Interface substitutions in a nanobody against a Clostridium CARDB domain-containing protein

The target was a CARDB domain-containing protein from Clostridium, or possibly one domain of it: MYVIPQVLPTIFVVNKSDQDLEDIFITIEDYRAKDPKIKKIKCGDTKTISIYNRGYAGTKALYLYHYDKNNVKHQYIIYDQMTAGYCNNIRVLITSVDKTGSLHFSVTLDYDNTRTH

The starting nanobody, numbered sequentially along its chain, was: EVQLVESGGGLVQPGGSLRLSCAASGFKFSNFIMAWFRQAPGKEREGVSGIITSDGSTYYADSVKGRFTISSDNAKNTVYLQMNSLRPEDTAVYYCARLYSTTYVNLSARDVAYWGKGTLVTVSS

A model of the two together, with the target as the first chain:
């Protein structure tokens, strides 16, 4: 028998678009701390980030957001069943950035079907 | 479990009106963008209207602007589409949708996170 340590969820953000991505934020619904930020993800790169998901009851939405060149916020649900203590990996595969600055992506969990945006 | 259940479809004559409803459950309704899409026979799904439930901002495809009105009742977790001055080309299966985006309305089917079952609207004399 072995003890599995408690871990935070790791979000893998995979950039398969044709652009470098800058200032990608992660947050949870009603988050009370500074939102984690990935400063830059070059074309073809993957970056990882974690978020503190403790101290609440029930489920909350997990968001990814960024601002376009006109400073308009583009925010997305990437997982909407986040319980306190959830620790499975979440993989966000960004496939394109359209002319409006919107991201197109799919999300994969370790054991769940891929969801496509 | 996210569920979107549409109702209110039916047969109506040109120039008539229908009101569609979409009952939503399994998520915090006021945090999302809700939308209506439609699919006519032999065509791709197209965006009709969207609403940012947190502030009530509304968006419409050009083909329905002035004729259709989207609204929401956040207390009932319900979004509505009031369709007036209906035309035969409005005949389609209408789908309620929840978008991936929570702040920017893009009425493209690839931006939809969850689809409803659909409700048929037929506009014919």
């Amino acid at each position: 028998m072995y003890v599995i340590p408690q871990v935070l969820p790791t979000i893998f953000v995979v950039n398969k678009s044709d652009q470098d991505l800058e200032d990608i934020f992660i947050t949870i619904e009603d988050y009370r701390a500074k939102d984690p930020k990935i400063k830059k993800i070059k074309c073809g790169d993957t970056k990882t980030i974690s978020i503190y998901n403790r101290g609440y009851a029930g489920t909350k939405a997990l968001y990814l957001y960024h601002y376009d060149k006109n400073n308009v916020k583009h925010q997305y649900i990437i997982y909407d069943q986040m319980t306190a203590g959830y620790c499975n990996n979440i993989r966000v595969l960004i496939t394109s950035v359209d002319k409006t600055g919107s991201l197109h992506f799919s999300v994969t969990l370790d054991y769940d079907n891929t969801r496509t945006h | 479990e996210v569920q979107l259940v549409e109702s209110g479809g039916g047969l109506v004559q040109p120039g008539g009106s229908l009101r569609l409803s979409c009952a939503a459950s399994g998520f915090k309704f006021s945090n999302f963008i809700m939308a209506w899409f439609r699919q006519a026979p032999g065509k791709e799904r197209e965006g009709v209207s969207g609403i940012i439930t947190s502030d009530g901002s509304t968006y419409y495809a050009d083909s329905v602007k002035g004729r259709f009105t989207i609204s929401s009742d956040n207390a009932k977790n319900t979004v509505y589409l009031q369709m007036n001055s209906l035309r035969p080309e409005d005949t389609a299966v209408y789908y309620c949708a929840r978008l991936y985006s929570t702040t920017y309305v893009n009425l493209s089917a690839r931006d939809v996170a969850y689809w409803g079952k659909g409700t048929l609207v037929t506009v014919s004399s």

All structures and binding changes were computed predictions of each variant's interface, not measurements.

1. With R98Y and T103R, both in CDR3, the binder was predicted to hold the target less firmly. R98 had formed a salt bridge with target D80, and T103 had hydrogen-bonded to the backbone of target K73 and Q75. The variant could not be placed reliably, but tyrosine lacks the charge for that bridge, and arginine may have fitted poorly beside the strand. The starting design remained the current lead.

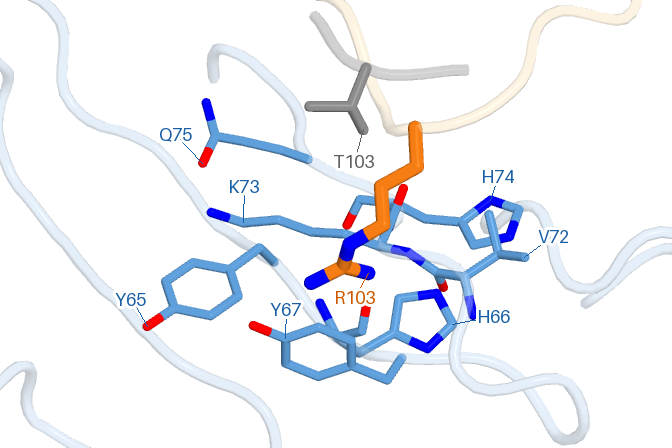
T103R, overlaid on the earlier pose near target K73, H74 and Q75, with the old side chain gray, the new one orange and target residues blue. In every panel, a dashed line is a polar contact in that particular model; some don't hold up in repeat predictions, and the text doesn't count them.

2. Were N31T and I33A adopted in CDR1, the target was expected to be held more weakly. N31 had hydrogen-bonded to target E29, whereas I33 had no stable contact and may instead have supported the loop. Without a dependable pose, the cause stayed unclear, and both were discarded.

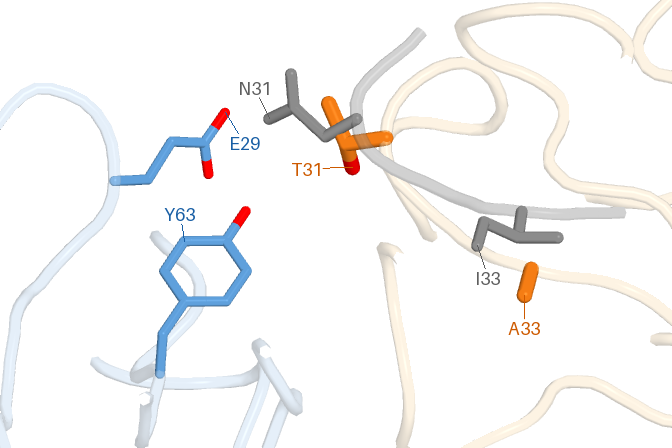
N31T and I33A, with target E29 and Y63.

3. As a result of N31K and Y104D, predicted affinity increased greatly. Y104, in CDR3, had rested against target V72, H74 and T100. The smaller aspartate stayed against H74 and hydrogen-bonded to target H74 and S102, suggesting that this site suited a compact acceptor. K31 gave up the hydrogen bond to target E29, only grazing it and Y63, and binder Y100 lost its contacts with target T116 and H117. The new hydrogen bonds were a plausible source of the gain, although neither substitution was tested alone. This variant became the current lead.

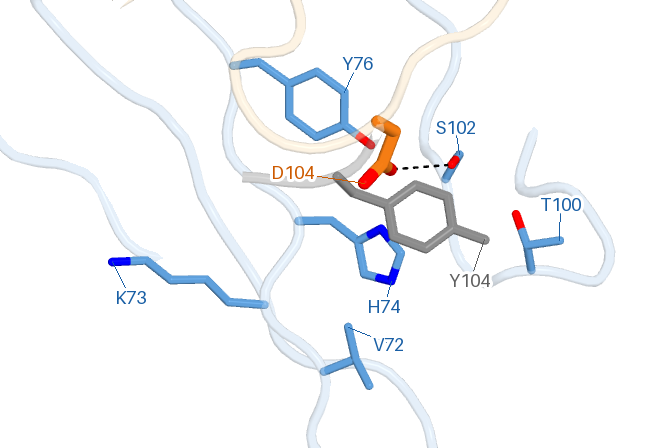
Y104D, with target V72, H74, T100 and S102.

4. For K28G and S101F, modelled binding went down sharply. No reliable pose emerged. Glycine removed the CDR1 side chain that had formed a salt bridge with target E29. S101 had hydrogen-bonded to the backbone of target Q75 while lying against Y76, where a phenyl ring may have been too large. Neither was kept.

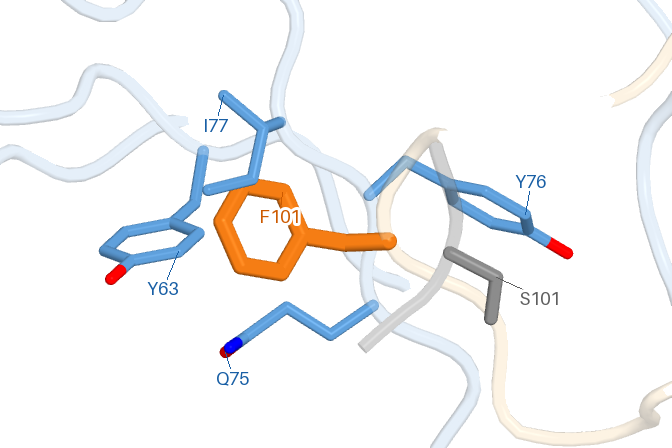
S101F, overlaid on the earlier pose near target Q75, Y76 and I77.

5. With D104P and D111E, the binder was predicted to hold the target far less firmly. Its position on the target became uncertain. Proline could not reproduce the hydrogen bonds from D104 to target H74 and S102, and it restricts the backbone. Glutamate kept the charge of D111, but its extra length may have disturbed a hydrogen bond to target H104. The current lead stood.

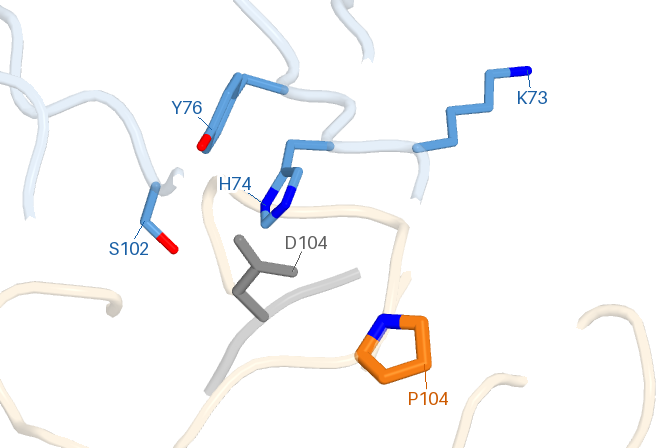
D104P, with target H74, Y76 and S102.

6. Were G26N and K31L adopted, the target was expected to be held more tightly. Where lysine had made only glancing contacts, L31 packed against target I77, a reasonable partner for a nonpolar side chain. N26, like the glycine before it, merely brushed target Q81. Binder K28 also gained a hydrogen bond to the backbone of target T59, and binder F32 settled against target D80, so CDR1 as a whole appeared better seated. Both substitutions were carried forward.

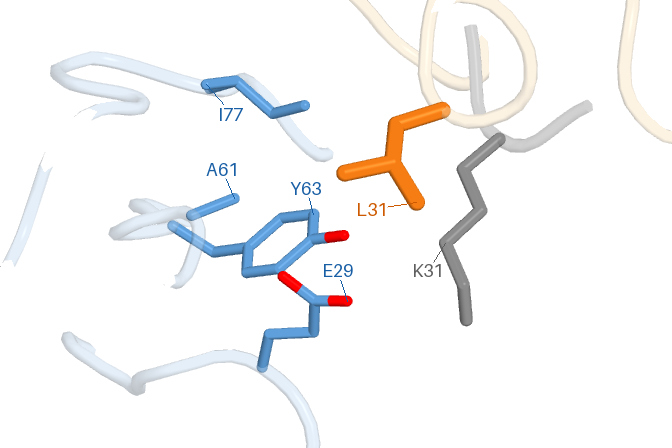
K31L, with target E29, A61, Y63 and I77.

7. As a result of T102Q and T103P, predicted affinity decreased greatly. T102 had paired backbone to backbone with target Q75, made further hydrogen bonds to it and touched I77, while T103 had also bonded to the Q75 backbone. No trustworthy pose remained. Proline lacks both a hydroxyl and an amide hydrogen, and glutamine is longer than threonine, so either could have upset this close pairing. The pair was set aside.

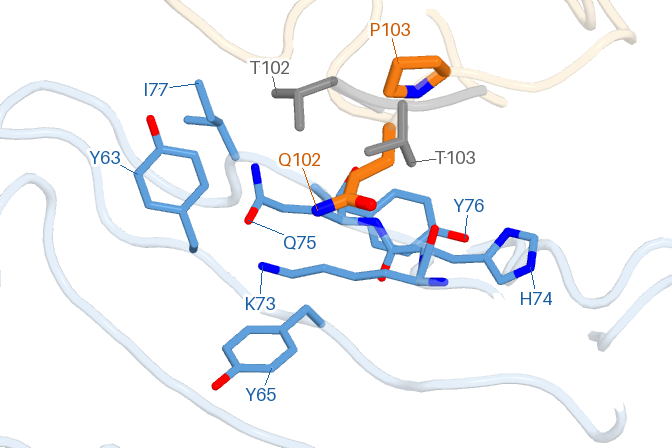
T102Q and T103P, overlaid on the earlier pose near target K73, Q75 and I77.

8. For Y100R and T102I, modelled binding went down. Both positions kept their backbone pairing, with target I77 and Q75 respectively. R100 still lay against target F105 and added a hydrogen bond to its backbone, but lost the tyrosine's contact with V107. I102 packed against target Y63, Q75 and I77 but lacked the threonine's additional hydrogen bonds, and binder L31 lost contact with I77. The new contacts apparently did not repay these losses, and the current lead was unchanged.

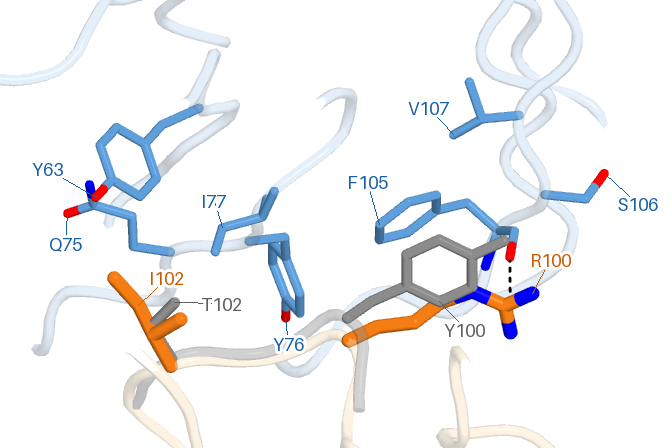
Y100R and T102I, with target Y63, Q75, I77, F105 and V107.

9. With D55S and R110L, the binder was predicted to hold the target more firmly. Position 55, in CDR2, had no lasting target contact before or after. R110 had packed against and hydrogen-bonded to target H104, which leucine scarcely reached. The contacts therefore did not explain the gain, though they showed that the arginine's bond was dispensable. This variant became the current lead.

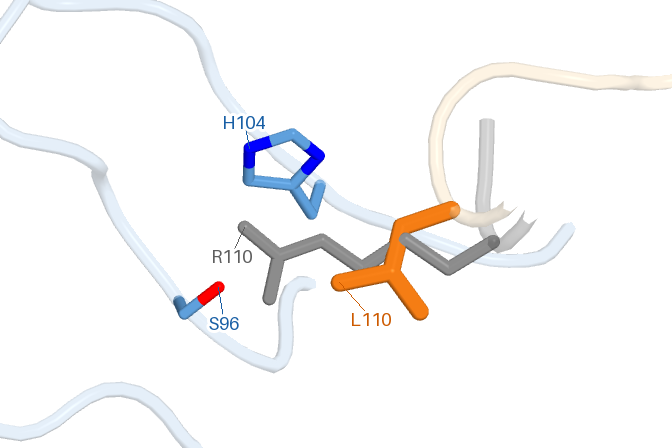
R110L, with target S96 and H104.

10. Were R98N and T102L adopted, the target was expected to be held much more weakly. The complex could not be modelled with confidence. Neutral asparagine could not replace the salt bridge to target D80. Leucine lacked the threonine hydroxyl beside target Q75 and, unlike isoleucine in trial 8, also lacked its branching next to the backbone, which favors an extended strand. Both were rejected.

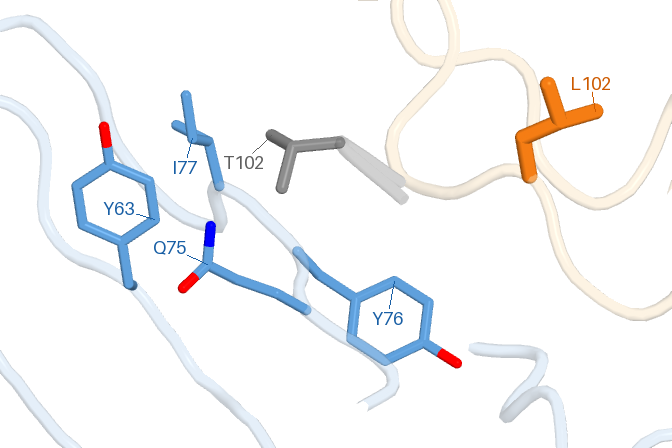
T102L, overlaid on the earlier pose near target Y63, Q75 and I77.

11. As a result of T102N and D104Y, predicted affinity fell steeply. The pose was again unresolved. Restoring tyrosine removed the aspartate that had bonded to target H74 and S102. Asparagine, although polar, may have lacked the shape needed for the threonine's bonds to target Q75. The current lead was retained.

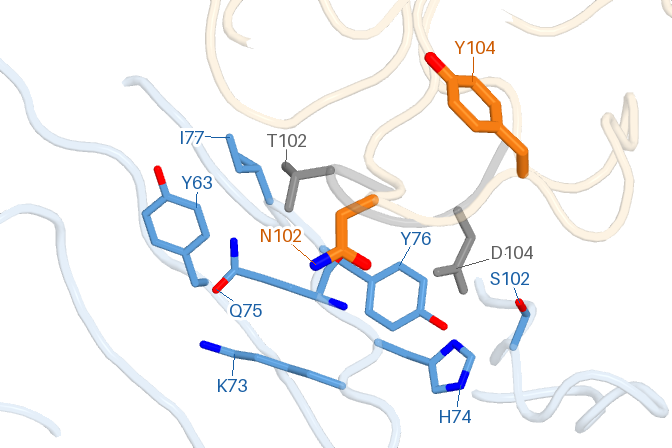
T102N and D104Y, overlaid on the earlier pose near target H74, Q75 and S102.

12. For N26D and D111S, modelled binding went down. The binder took up a different pose. In the current lead, the N26 backbone had hydrogen-bonded to target Q81, and D111 to target H104. D26 made no steady contact, and S111 only skimmed target V107 and T108. These losses could have been either a cause or a consequence of the shift. Neither substitution was kept.

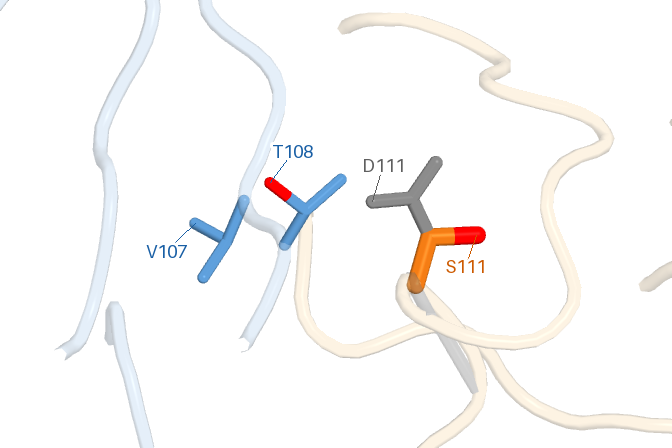
D111S, with target V107 and T108 and the old binder overlaid on the new pose.

13. With F27G and S101L, the binder was predicted to hold the target far less firmly. No credible pose was found. F27 had made only slight contact with target D80 and Q81, but its ring may have braced CDR1. Leucine, like phenylalanine earlier, put nonpolar bulk where S101 had bonded to the backbone of target Q75. Both were discarded.

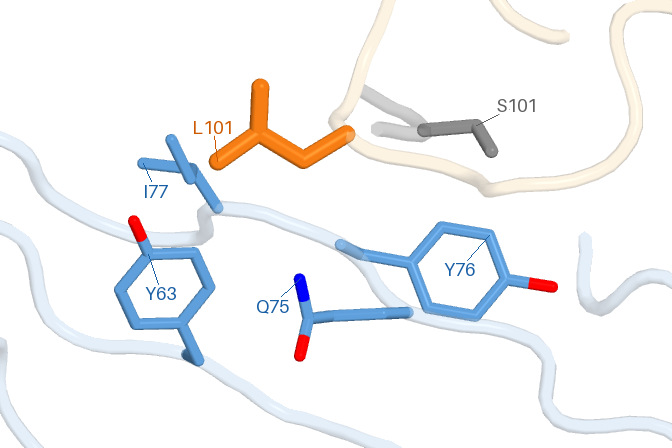
S101L, overlaid on the earlier pose near target Q75, Y76 and I77.

14. Were Y100L and D104N adopted, the target was expected to be held much more weakly. L100 still touched target F105 but lost V107 and the backbone pairing with I77. N104 lost the hydrogen bonds to target H74 and S102, suggesting that aspartate's charge mattered as well as its size. Binder T103 gained a bond to the backbone of target K73, but binder N26 lost its bond to target Q81, and binder D111 came near the like-charged target D98. The current lead stood.

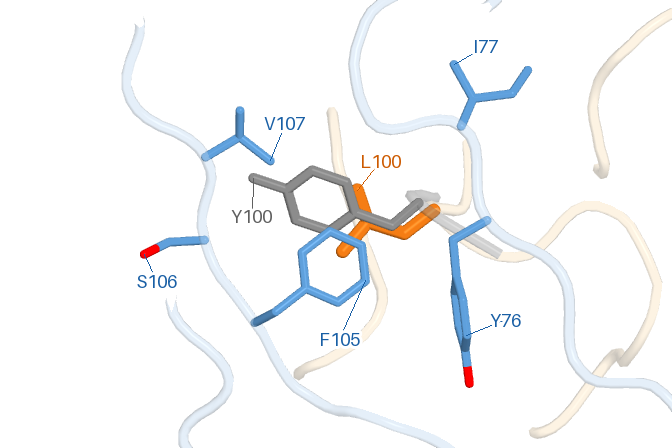
Y100L, with target I77, F105 and V107.

15. As a result of Y100F and S101D, predicted affinity decreased greatly. The binder had no dependable placement. Phenylalanine preserved the ring that had lain against target F105 and V107, removing only the hydroxyl. Aspartate brought a larger, charged group beside the backbone of target Q75 and was arguably the more disruptive change, although the two were not separated. Neither was adopted.

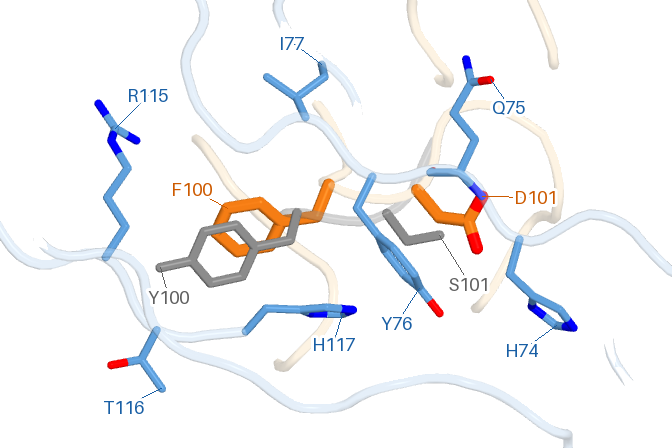
Y100F and S101D, overlaid on the earlier pose near target Q75, Y76 and I77.

The best design was that of trial 9, which carried G26N, N31L, D55S, Y104D and R110L. It had a confidently modelled interface and was predicted to bind far better than the starting nanobody.

Its sequence was: EVQLVESGGGLVQPGGSLRLSCAASNFKFSLFIMAWFRQAPGKEREGVSGIITSSGSTYYADSVKGRFTISSDNAKNTVYLQMNSLRPEDTAVYYCARLYSTTDVNLSALDVAYWGKGTLVTVSS

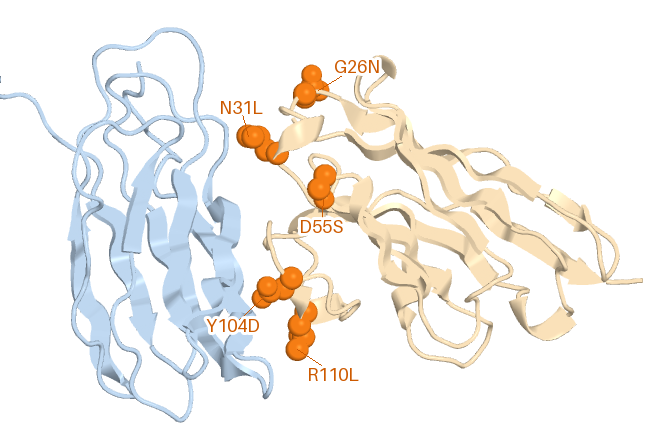
The final complex, with the target pale blue, the binder pale orange and side chains that differ from the start as orange spheres.

Because substitutions came in pairs, the preferences of single positions remained inferences. Above all, the predictions favored a CDR3 paired along the target strand from H74 to I77. This called for tyrosine at binder position 100, against target F105 and V107, followed by the small hydroxyl-bearing S101, T102 and T103 along target Q75. Binder position 104 appeared to need a short acidic side chain for target H74 and S102, with binder N106 also bonding to S102 and binder D111 to target H104.

Around this strand, the predictions favored positive charges at binder positions 28 and 98, facing target E29 and D80, and nonpolar L31 and F32 against target I77. Arginine was unnecessary at binder position 110. They disfavored variants with larger side chains at binder positions 101 to 103, proline at 103 or 104, replacements for D104 or D111, or the loss of either salt bridge.